Engineer: The surface this nanobody is modelled to cover is a patch of helices and neighbouring loops on a RusA family crossover junction endodeoxyribonuclease from Alphaproteobacteria.

The target is: MSVELEFPIEFVVQGTPVSLQAKRAEALKAWRTRVREASYSGLPEGHFSTDRPVSVTLYYFPDGQMQGDVDNIVKPVLDALCRHIYFDDHQVERVWVQKFEPGRLFEFRQPSKALSEALTGPKPLLYVRLGDDPTEGLV

The starting nanobody is: QLQLVESGGGLVQAGGSLRLSCTASGSIDESGWFRQGPGKEREFVAVIYSDGDYAYYVDSVKGRFTISRDNAKNTLYLQMNSLKSEDTAVYYCAAFLMVGGKLSPYWGKGTRVTVSS

The predicted pose of the binder on its target:
């Protein structure tokens, strides 16, 4: 029996991310619940939090021009995964966040199955990937 | 050293109920229940995450089992309803404690549950 998480962890969250600047606590709580529920598609049964360093990649695919700043969607997602996938915010060594609005050209080289499904799935959605190598992609 | 003591196991007829308890000697962060049936590997049953508001179950027990935690008593519970013969197993409490930035696992010795048809 293994309780250790295997990376990468990937999943898709349907809907519009709630901004850090949202004025309603109810909206933030509902968004965090939605993120956690979606994460189970990328997690083994019976997982516990990792104590390892993690990297987080967020690709947001809006259905039009994004309202608000892309960085404001980061903290609510990180909060949703804290005490679920990783134990403490200090474990997050790197965050990559990027929006991909309709009508702009983007190329993904050899996308994973999960990313491919996100690319062709209904929008808006947020693609989430967690990795265990925070130096991945350093130039 | 965190110690975990399970109780509440026993013999019950199919369709019956049991409540398992796991008392920890100190505070715990993440905790859950696992089981090992005859001739099988230990499998996940239920987990309750550190914030206490969120629980997850293996599909075979959803709607029948309920995990809960009483932090004031350092006690984890598993309410098992509508028991089936396939629920026969040794049930293990597992708890994780963050010590010095490391999440350390602790296991109880187990409590036997036998479901007769």
């Amino acid at each position: 029996m293994s309780v250790e998480l295997e990376f990468p962890i990937e999943f898709v969250v349907q809907g519009t991310p709630v901004s850090l600047q949202a004025k309603r606590a109810e909206a933030l709580k509902a968004w965090r619940t939605r993120v956690r529920e979606a994460s189970y598609s990328g997690l083994p049964e019976g997982h516990f939090s990792t104590d390892r360093p993690v990297s987080v990649t967020l690709y947001y695919f809006p259905d039009g021009q994004m309202q608000g700043d892309v960085d404001n969607i980061v903290k609510p997602v990180l909060d949703a995964l804290c005490r679920h996938i990783y134990f403490d915010d200090h474990q997050v060594e790197r965050v990559w966040v990027q929006k991909f609005e309709p009508g702009r050209l983007f190329e993904f080289r050899q996308p994973s199955k999960a990313l491919s499904e996100a690319l062709t799935g209904p929008k808006p959605l947020l693609y989430v990937r967690l990795g265990d190598d925070p130096t991945e992609g350093l130039v | 050293q965190l110690q975990l003591v399970e109780s509440g196991g026993g013999l019950v007829q199919a369709g019956g109920s049991l409540r398992l308890s796991c008392t920890a000697s100190g505070s715990i962060d993440e905790s859950g229940w696992f089981r090992q049936g005859p001739g099988k590997e230990r499998e996940f049953v239920a987990v309750i995450y550190s914030d206490g508001d969120y629980a997850y179950y293996v599909d075979s027990v959803k709607g029948r089992f309920t995990i809960s935690r009483d932090n004031a008593k350092n006690t984890l519970y598993l309410q098992m309803n509508s028991l089936k013969s396939e629920d026969t197993a040794v049930y293990y409490c597992a708890a994780f404690l963050m010590v010095g930035g490391k999440l350390s696992p602790y296991w109880g010795k187990g409590t036997r549950v036998t479901v007769s048809s």

Analyst: Every structure and outcome here is a computed prediction, with no experiment to confirm it. Numbering runs sequentially along each chain and follows no antibody scheme. Each round mutates the best design so far and is judged against it. The starting binder has no reliable placement on the target, so its contacts are unknown.

Engineer: Would Tyr49Phe/Gly52Asp, in the binder's second binding loop, CDR2, strengthen its grip on the target?

Analyst: No, the predicted grip weakens. The pair removes a hydroxyl and adds a negative charge, but with the binder still unplaced, no contact explains the loss.

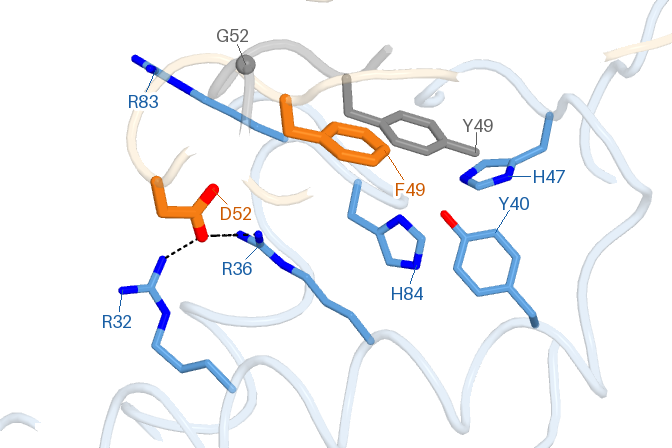
Tyr49Phe/Gly52Asp near target Arg36, His47 and His84, with old side chains gray, new ones orange and target residues blue. Dashes in these pictures mark polar contacts in a single prediction; the text goes by what most predictions agree on, which may be fewer bonds.

Engineer: Would ordering Glu30Asp/Met98Leu, in CDR1 and CDR3, give me a better binder than I have now?

Analyst: No, a worse one is predicted. One mutation shortens an acid and the other trades a flexible hydrophobic side chain for a branched one. No clear binding mode emerges, and neither can be blamed alone.

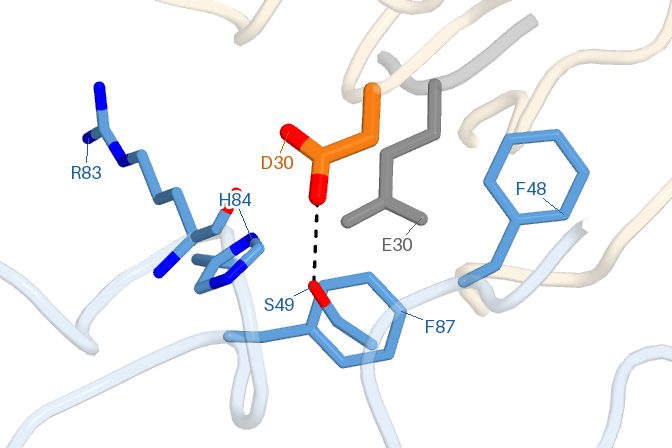
Glu30Asp with target Phe48, Ser49 and Arg83.

Engineer: What would you expect if Tyr49Phe alone were tested against the target?

Analyst: Expect roughly unchanged binding. The placement stays uncertain, and losing the hydroxyl seems to matter little by itself.

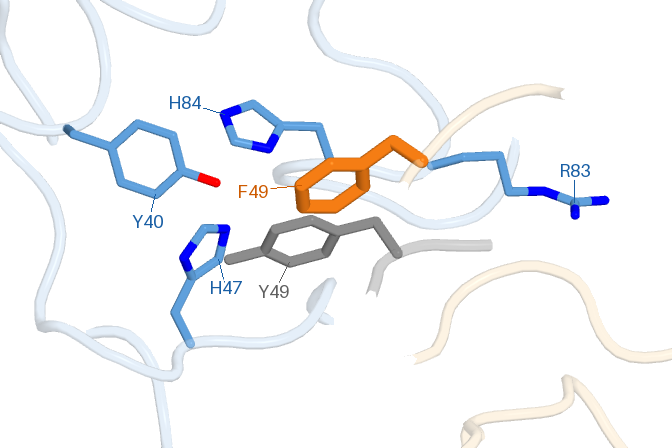
Tyr49Phe with target Tyr40, His47 and His84.

Engineer: Would Tyr49Leu, which removes the ring altogether, strengthen the grip?

Analyst: No, predicted binding stays about where it is. There is still no dependable interface to inspect, so this says little about what the position needs.

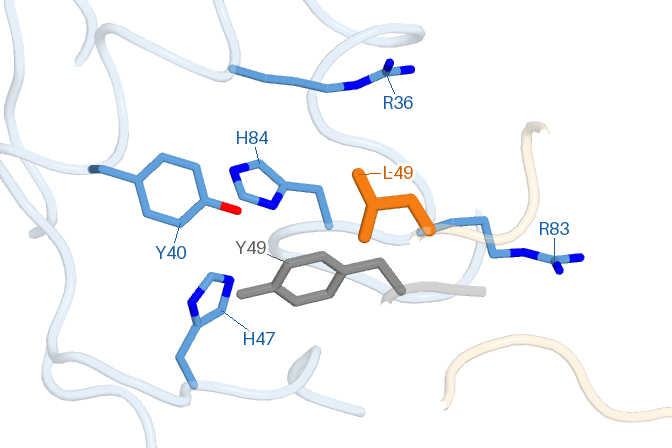
Tyr49Leu with target Arg36, Tyr40 and His84.

Engineer: Would ordering Ser31Ala/Leu103Ala, trimming side chains in CDR1 and CDR3, get me a better binder?

Analyst: No, the prediction is for an equivalent one, again without a settled position on the target.

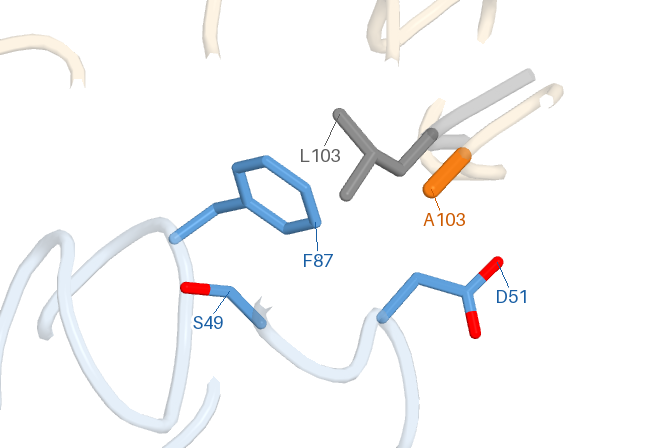
Leu103Ala with target Ser49, Asp51 and Phe87.

Engineer: What would you expect from Leu97Gly/Met98Leu/Lys102Glu/Leu103Ala, all in CDR3?

Analyst: Weaker binding, likely. The set strips hydrophobic bulk, adds flexibility and reverses a charge, but no trustworthy contacts show which matters. The starting sequence remains the best design so far.

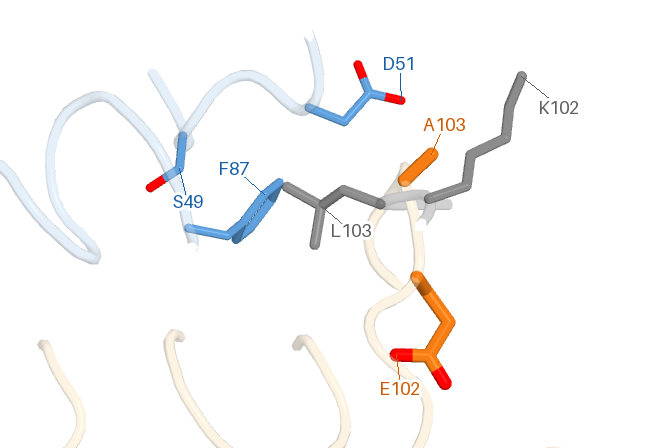
Leu103Ala and Lys102Glu with target Ser49, Asp51 and Phe87.

Engineer: Would Tyr49Phe/Ser50Gly, side by side in CDR2, strengthen the binder's hold?

Analyst: Yes, it strengthens predicted binding, and both mutations carry forward. The binder now has a credible placement, with its Phe49 against target His47 and His84 and its Gly50 just brushing target Arg83. Since Tyr49Phe alone is neutral, Ser50Gly appears to make the difference, by itself or with the phenylalanine. Glycine may give the loop the room or backbone freedom to seat the ring.

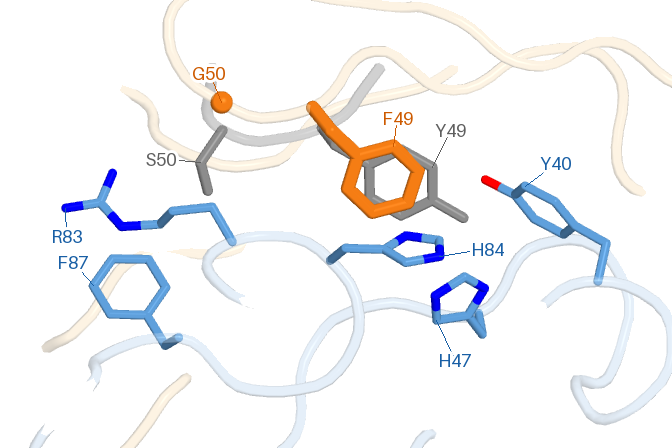
Tyr49Phe/Ser50Gly with target His47, Arg83 and His84.

Engineer: Binder Phe96, at the start of CDR3, rests against target Phe48. Would ordering Phe96Ala give me a better binder?

Analyst: Yes, a better one by prediction, and it becomes the best design so far. Ala96 still meets target Phe48. A methyl group may leave that ring room to settle into the binder where a second ring crowds it.

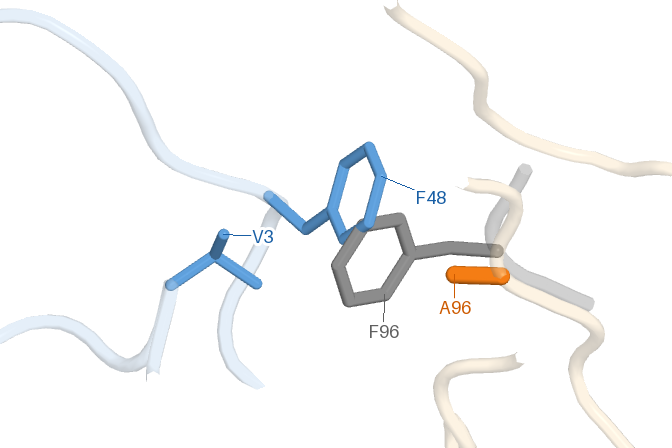
Phe96Ala with target Val3 and Phe48.

Engineer: Binder Glu30 lies against target Phe48 and Ser49, hydrogen bonding to both the backbone and side chain of that serine. What would you expect from Glu30Val?

Analyst: Expect much weaker binding. The binder no longer has a reliable placement. Valine is short and nonpolar, and its side chain cannot make those hydrogen bonds, which suggests they anchor the interface.

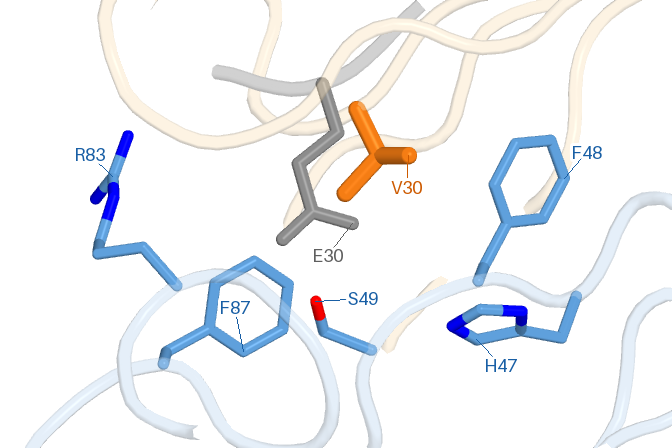
Glu30Val with target Phe48, Ser49 and Arg83.

Engineer: Binder Asp29 and Met98 touch target Phe87, binder Gly32 grazes target Phe48, and binder Phe49 sits on target His84. Would Asp29Glu/Gly32Met/Phe49Asp/Met98Phe strengthen the grip?

Analyst: No, it weakens the modelled grip. Binder Asp49 forms a salt bridge with target Arg36, Met32 reaches target Gly46 and Phe48, and Phe98 stays on target Phe87. Binder Tyr54 and Pro105 also pick up target Thr33 and Phe48, respectively. However, Glu29 has no lasting partner, and binder Leu103 loses its backbone hydrogen bond to target Asp51. Those losses may outweigh the added contacts, though no single mutation can be blamed.

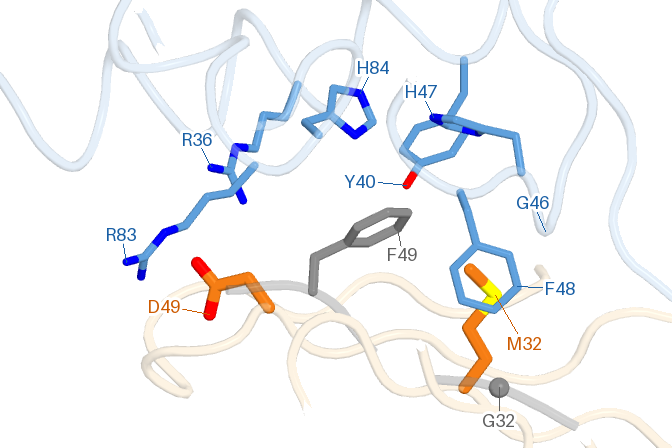
Phe49Asp and Gly32Met with target Arg36, Gly46, Phe48 and His84.

Engineer: Binder Val47, Tyr54 and Tyr56 lean on target Phe48, Arg36 and Tyr40, respectively, while binder Lys102 hardly reaches target Asp51. Would ordering Val47Ile/Tyr54Trp/Tyr56Leu/Lys102Tyr improve on what I have?

Analyst: No, this round gives an equivalent binder in the prediction. Ile47 spreads over target Gly46, His47 and Phe48, and Trp54 over target Arg36, Tyr40 and His84. Leu56 keeps target Tyr40, and Tyr102 remains marginal. The wider contact brings no net gain, and the contacts don't say why.

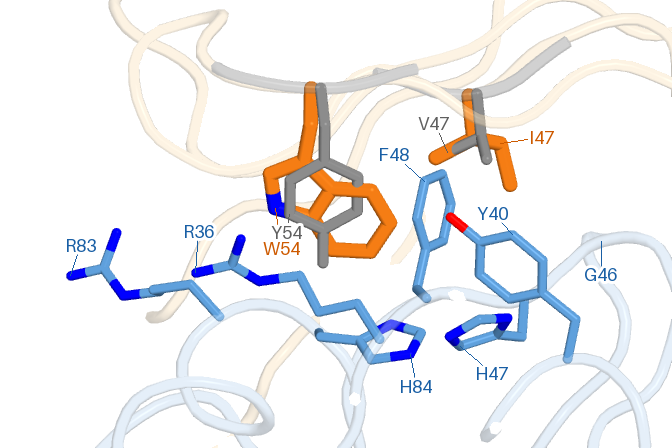
Tyr54Trp and Val47Ile with target Arg36, Tyr40, Phe48 and His84.

Engineer: Binder Leu103 lies against target Ser49, Asp51 and Phe87, with its backbone bonded to that aspartate. Binder Phe49 touches target His84, while binder Ser31 and Gly101 skim target Phe48 and Asp51, respectively. What would you expect from Ser31Trp/Phe49His/Gly101Tyr/Leu103Trp?

Analyst: Far weaker binding, probably, and the binder's position becomes uncertain again. Putting large aromatic side chains so close to the target may overfill the interface, though their separate effects are unknown.

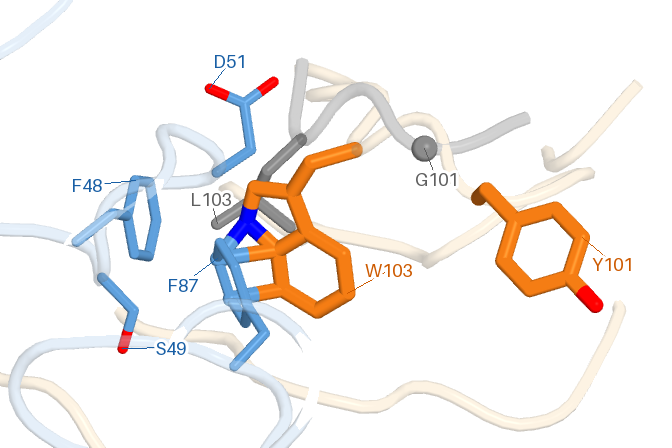
Leu103Trp and Gly101Tyr with target Ser49, Asp51 and Phe87.

Engineer: Would Phe49His alone, changing the ring that meets target His84, tighten the grip?

Analyst: No, computed binding stays roughly level, so phenylalanine is kept. His49 hydrogen bonds to target Tyr40, perhaps making up for the lost packing. This also suggests that the histidine alone doesn't account for the previous round's drop.

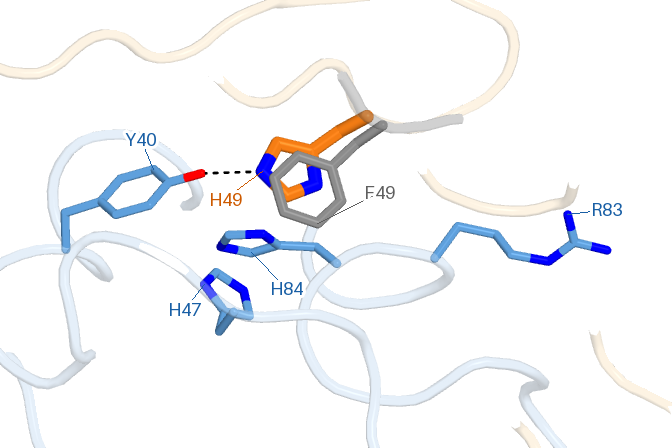
Phe49His with target Tyr40 and His84.

Engineer: Binder Phe49 still sits on target His84, and Leu103 on target Ser49, Asp51 and Phe87. Would ordering Phe49Tyr/Leu103Tyr give me a better binder?

Analyst: No, a worse one is expected. Tyr49 touches target His47 and His84 and hydrogen bonds to the backbone and side chain of His47. Tyr103 keeps the leucine's contacts, but binder Asp29 loses target Phe87. Extra bulk at binder position 103 might shift the neighbouring loop, which would fit the tryptophan round, but neither round isolates that position.

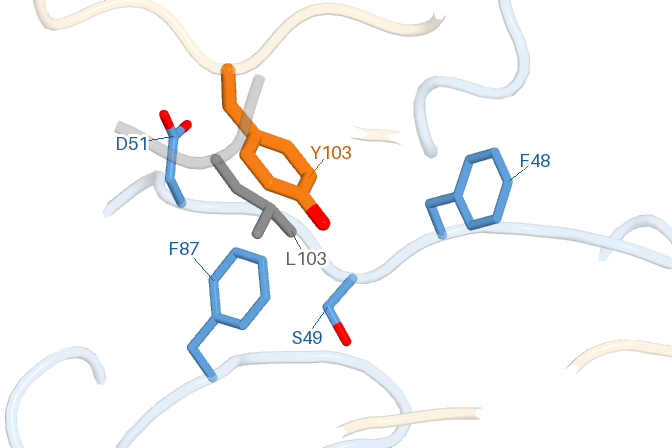
Leu103Tyr with target Ser49, Asp51 and Phe87.

Engineer: Binder Gly52 and Ser104 have no consistent partners, Met98 touches target Phe87, and Leu103 has the same contacts as before. What would you expect from Gly52Asp/Met98Leu/Leu103Ala/Ser104Thr?

Analyst: Expect much stronger binding, and all four carry forward. Asp52 forms a salt bridge with target Arg36. Leu98 and Ala103 both fit against target Asp51 and Phe87, with Ala103 keeping the backbone hydrogen bond, while Thr104 makes no steady contact. Binder Asp29 leaves target Phe87 for a salt bridge with target Arg83, and binder Phe34 gains target Phe48.

Charge pairing and a closer CDR3 fit plausibly work together, but the credit belongs to the set. Gly52Asp, Met98Leu and Leu103Ala all appear in earlier neutral or losing combinations, so their value may depend on a binder that is already seated.

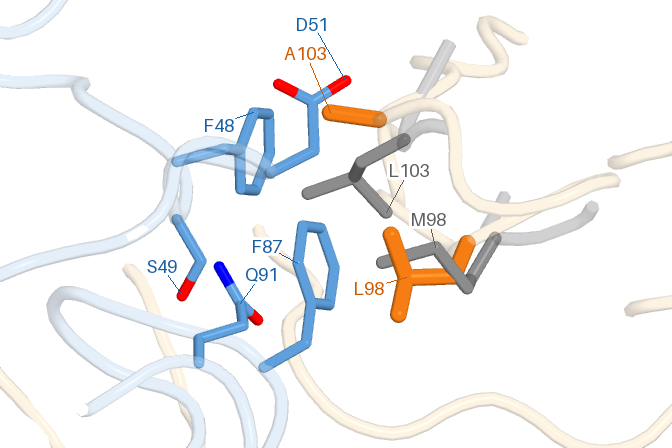
Leu103Ala and Met98Leu with target Ser49, Asp51 and Phe87.

Engineer: Binder Leu98 now touches target Asp51 and Phe87. Would Leu98Ile strengthen the grip?

Analyst: No, it weakens the predicted grip sharply, so leucine stays. Ile98 keeps target Phe87 but loses Asp51, and a new hydrogen bond from binder Tyr54 to target Glu37 doesn't compensate. Isoleucine branches closer to the backbone, so shape is the likely issue, though the contacts hardly explain so large a drop.

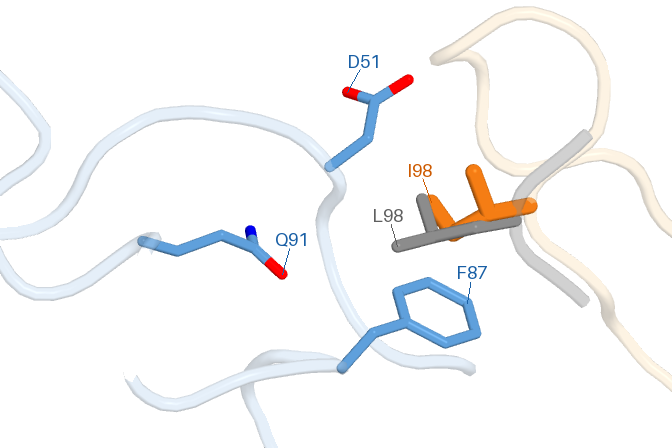
Leu98Ile with target Asp51, Phe87 and Gln91.

Engineer: Which design comes out best overall?

Analyst: The one carrying Tyr49Phe/Ser50Gly/Gly52Asp/Phe96Ala/Met98Leu/Leu103Ala/Ser104Thr. It is predicted to bind far better than the start, with a confidently modelled interface.

Its sequence is: QLQLVESGGGLVQAGGSLRLSCTASGSIDESGWFRQGPGKEREFVAVIFGDDDYAYYVDSVKGRFTISRDNAKNTLYLQMNSLKSEDTAVYYCAAALLVGGKATPYWGKGTRVTVSS

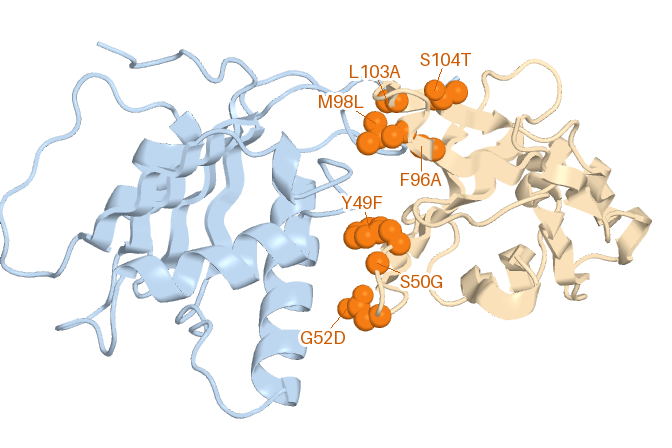
The whole final complex, with the target pale blue, the binder pale orange and side chains that differ from the start as orange spheres.

Engineer: What does this target want from a binder?

Analyst: The predictions favor acidic side chains around a closely fitted hydrophobic centre. Binder Glu30 hydrogen bonds to target Ser49, while binder Asp29 and Asp52 pair with target Arg83 and Arg36, respectively. In the centre, target Phe48 is met by binder Phe34, Ala94 and Ala96, and a small side chain does better than a ring at position 96. Against target Asp51 and Phe87, the favored combination is binder Leu98 with Ala103, whose backbone supplies a hydrogen bond.

In CDR2, they favor phenylalanine or histidine at position 49 with glycine beside it. Binder Tyr54 and Tyr56 cover the target helix from Thr33 to Tyr40, where tryptophan and leucine are tolerated as part of a larger set.

They argue against valine at binder position 30 and isoleucine at 98. Less certainly, since those mutations come in groups, they also argue against crowding binder positions 31, 101 and 103 with large aromatics, or giving up the backbone bond to target Asp51 for extra contacts elsewhere.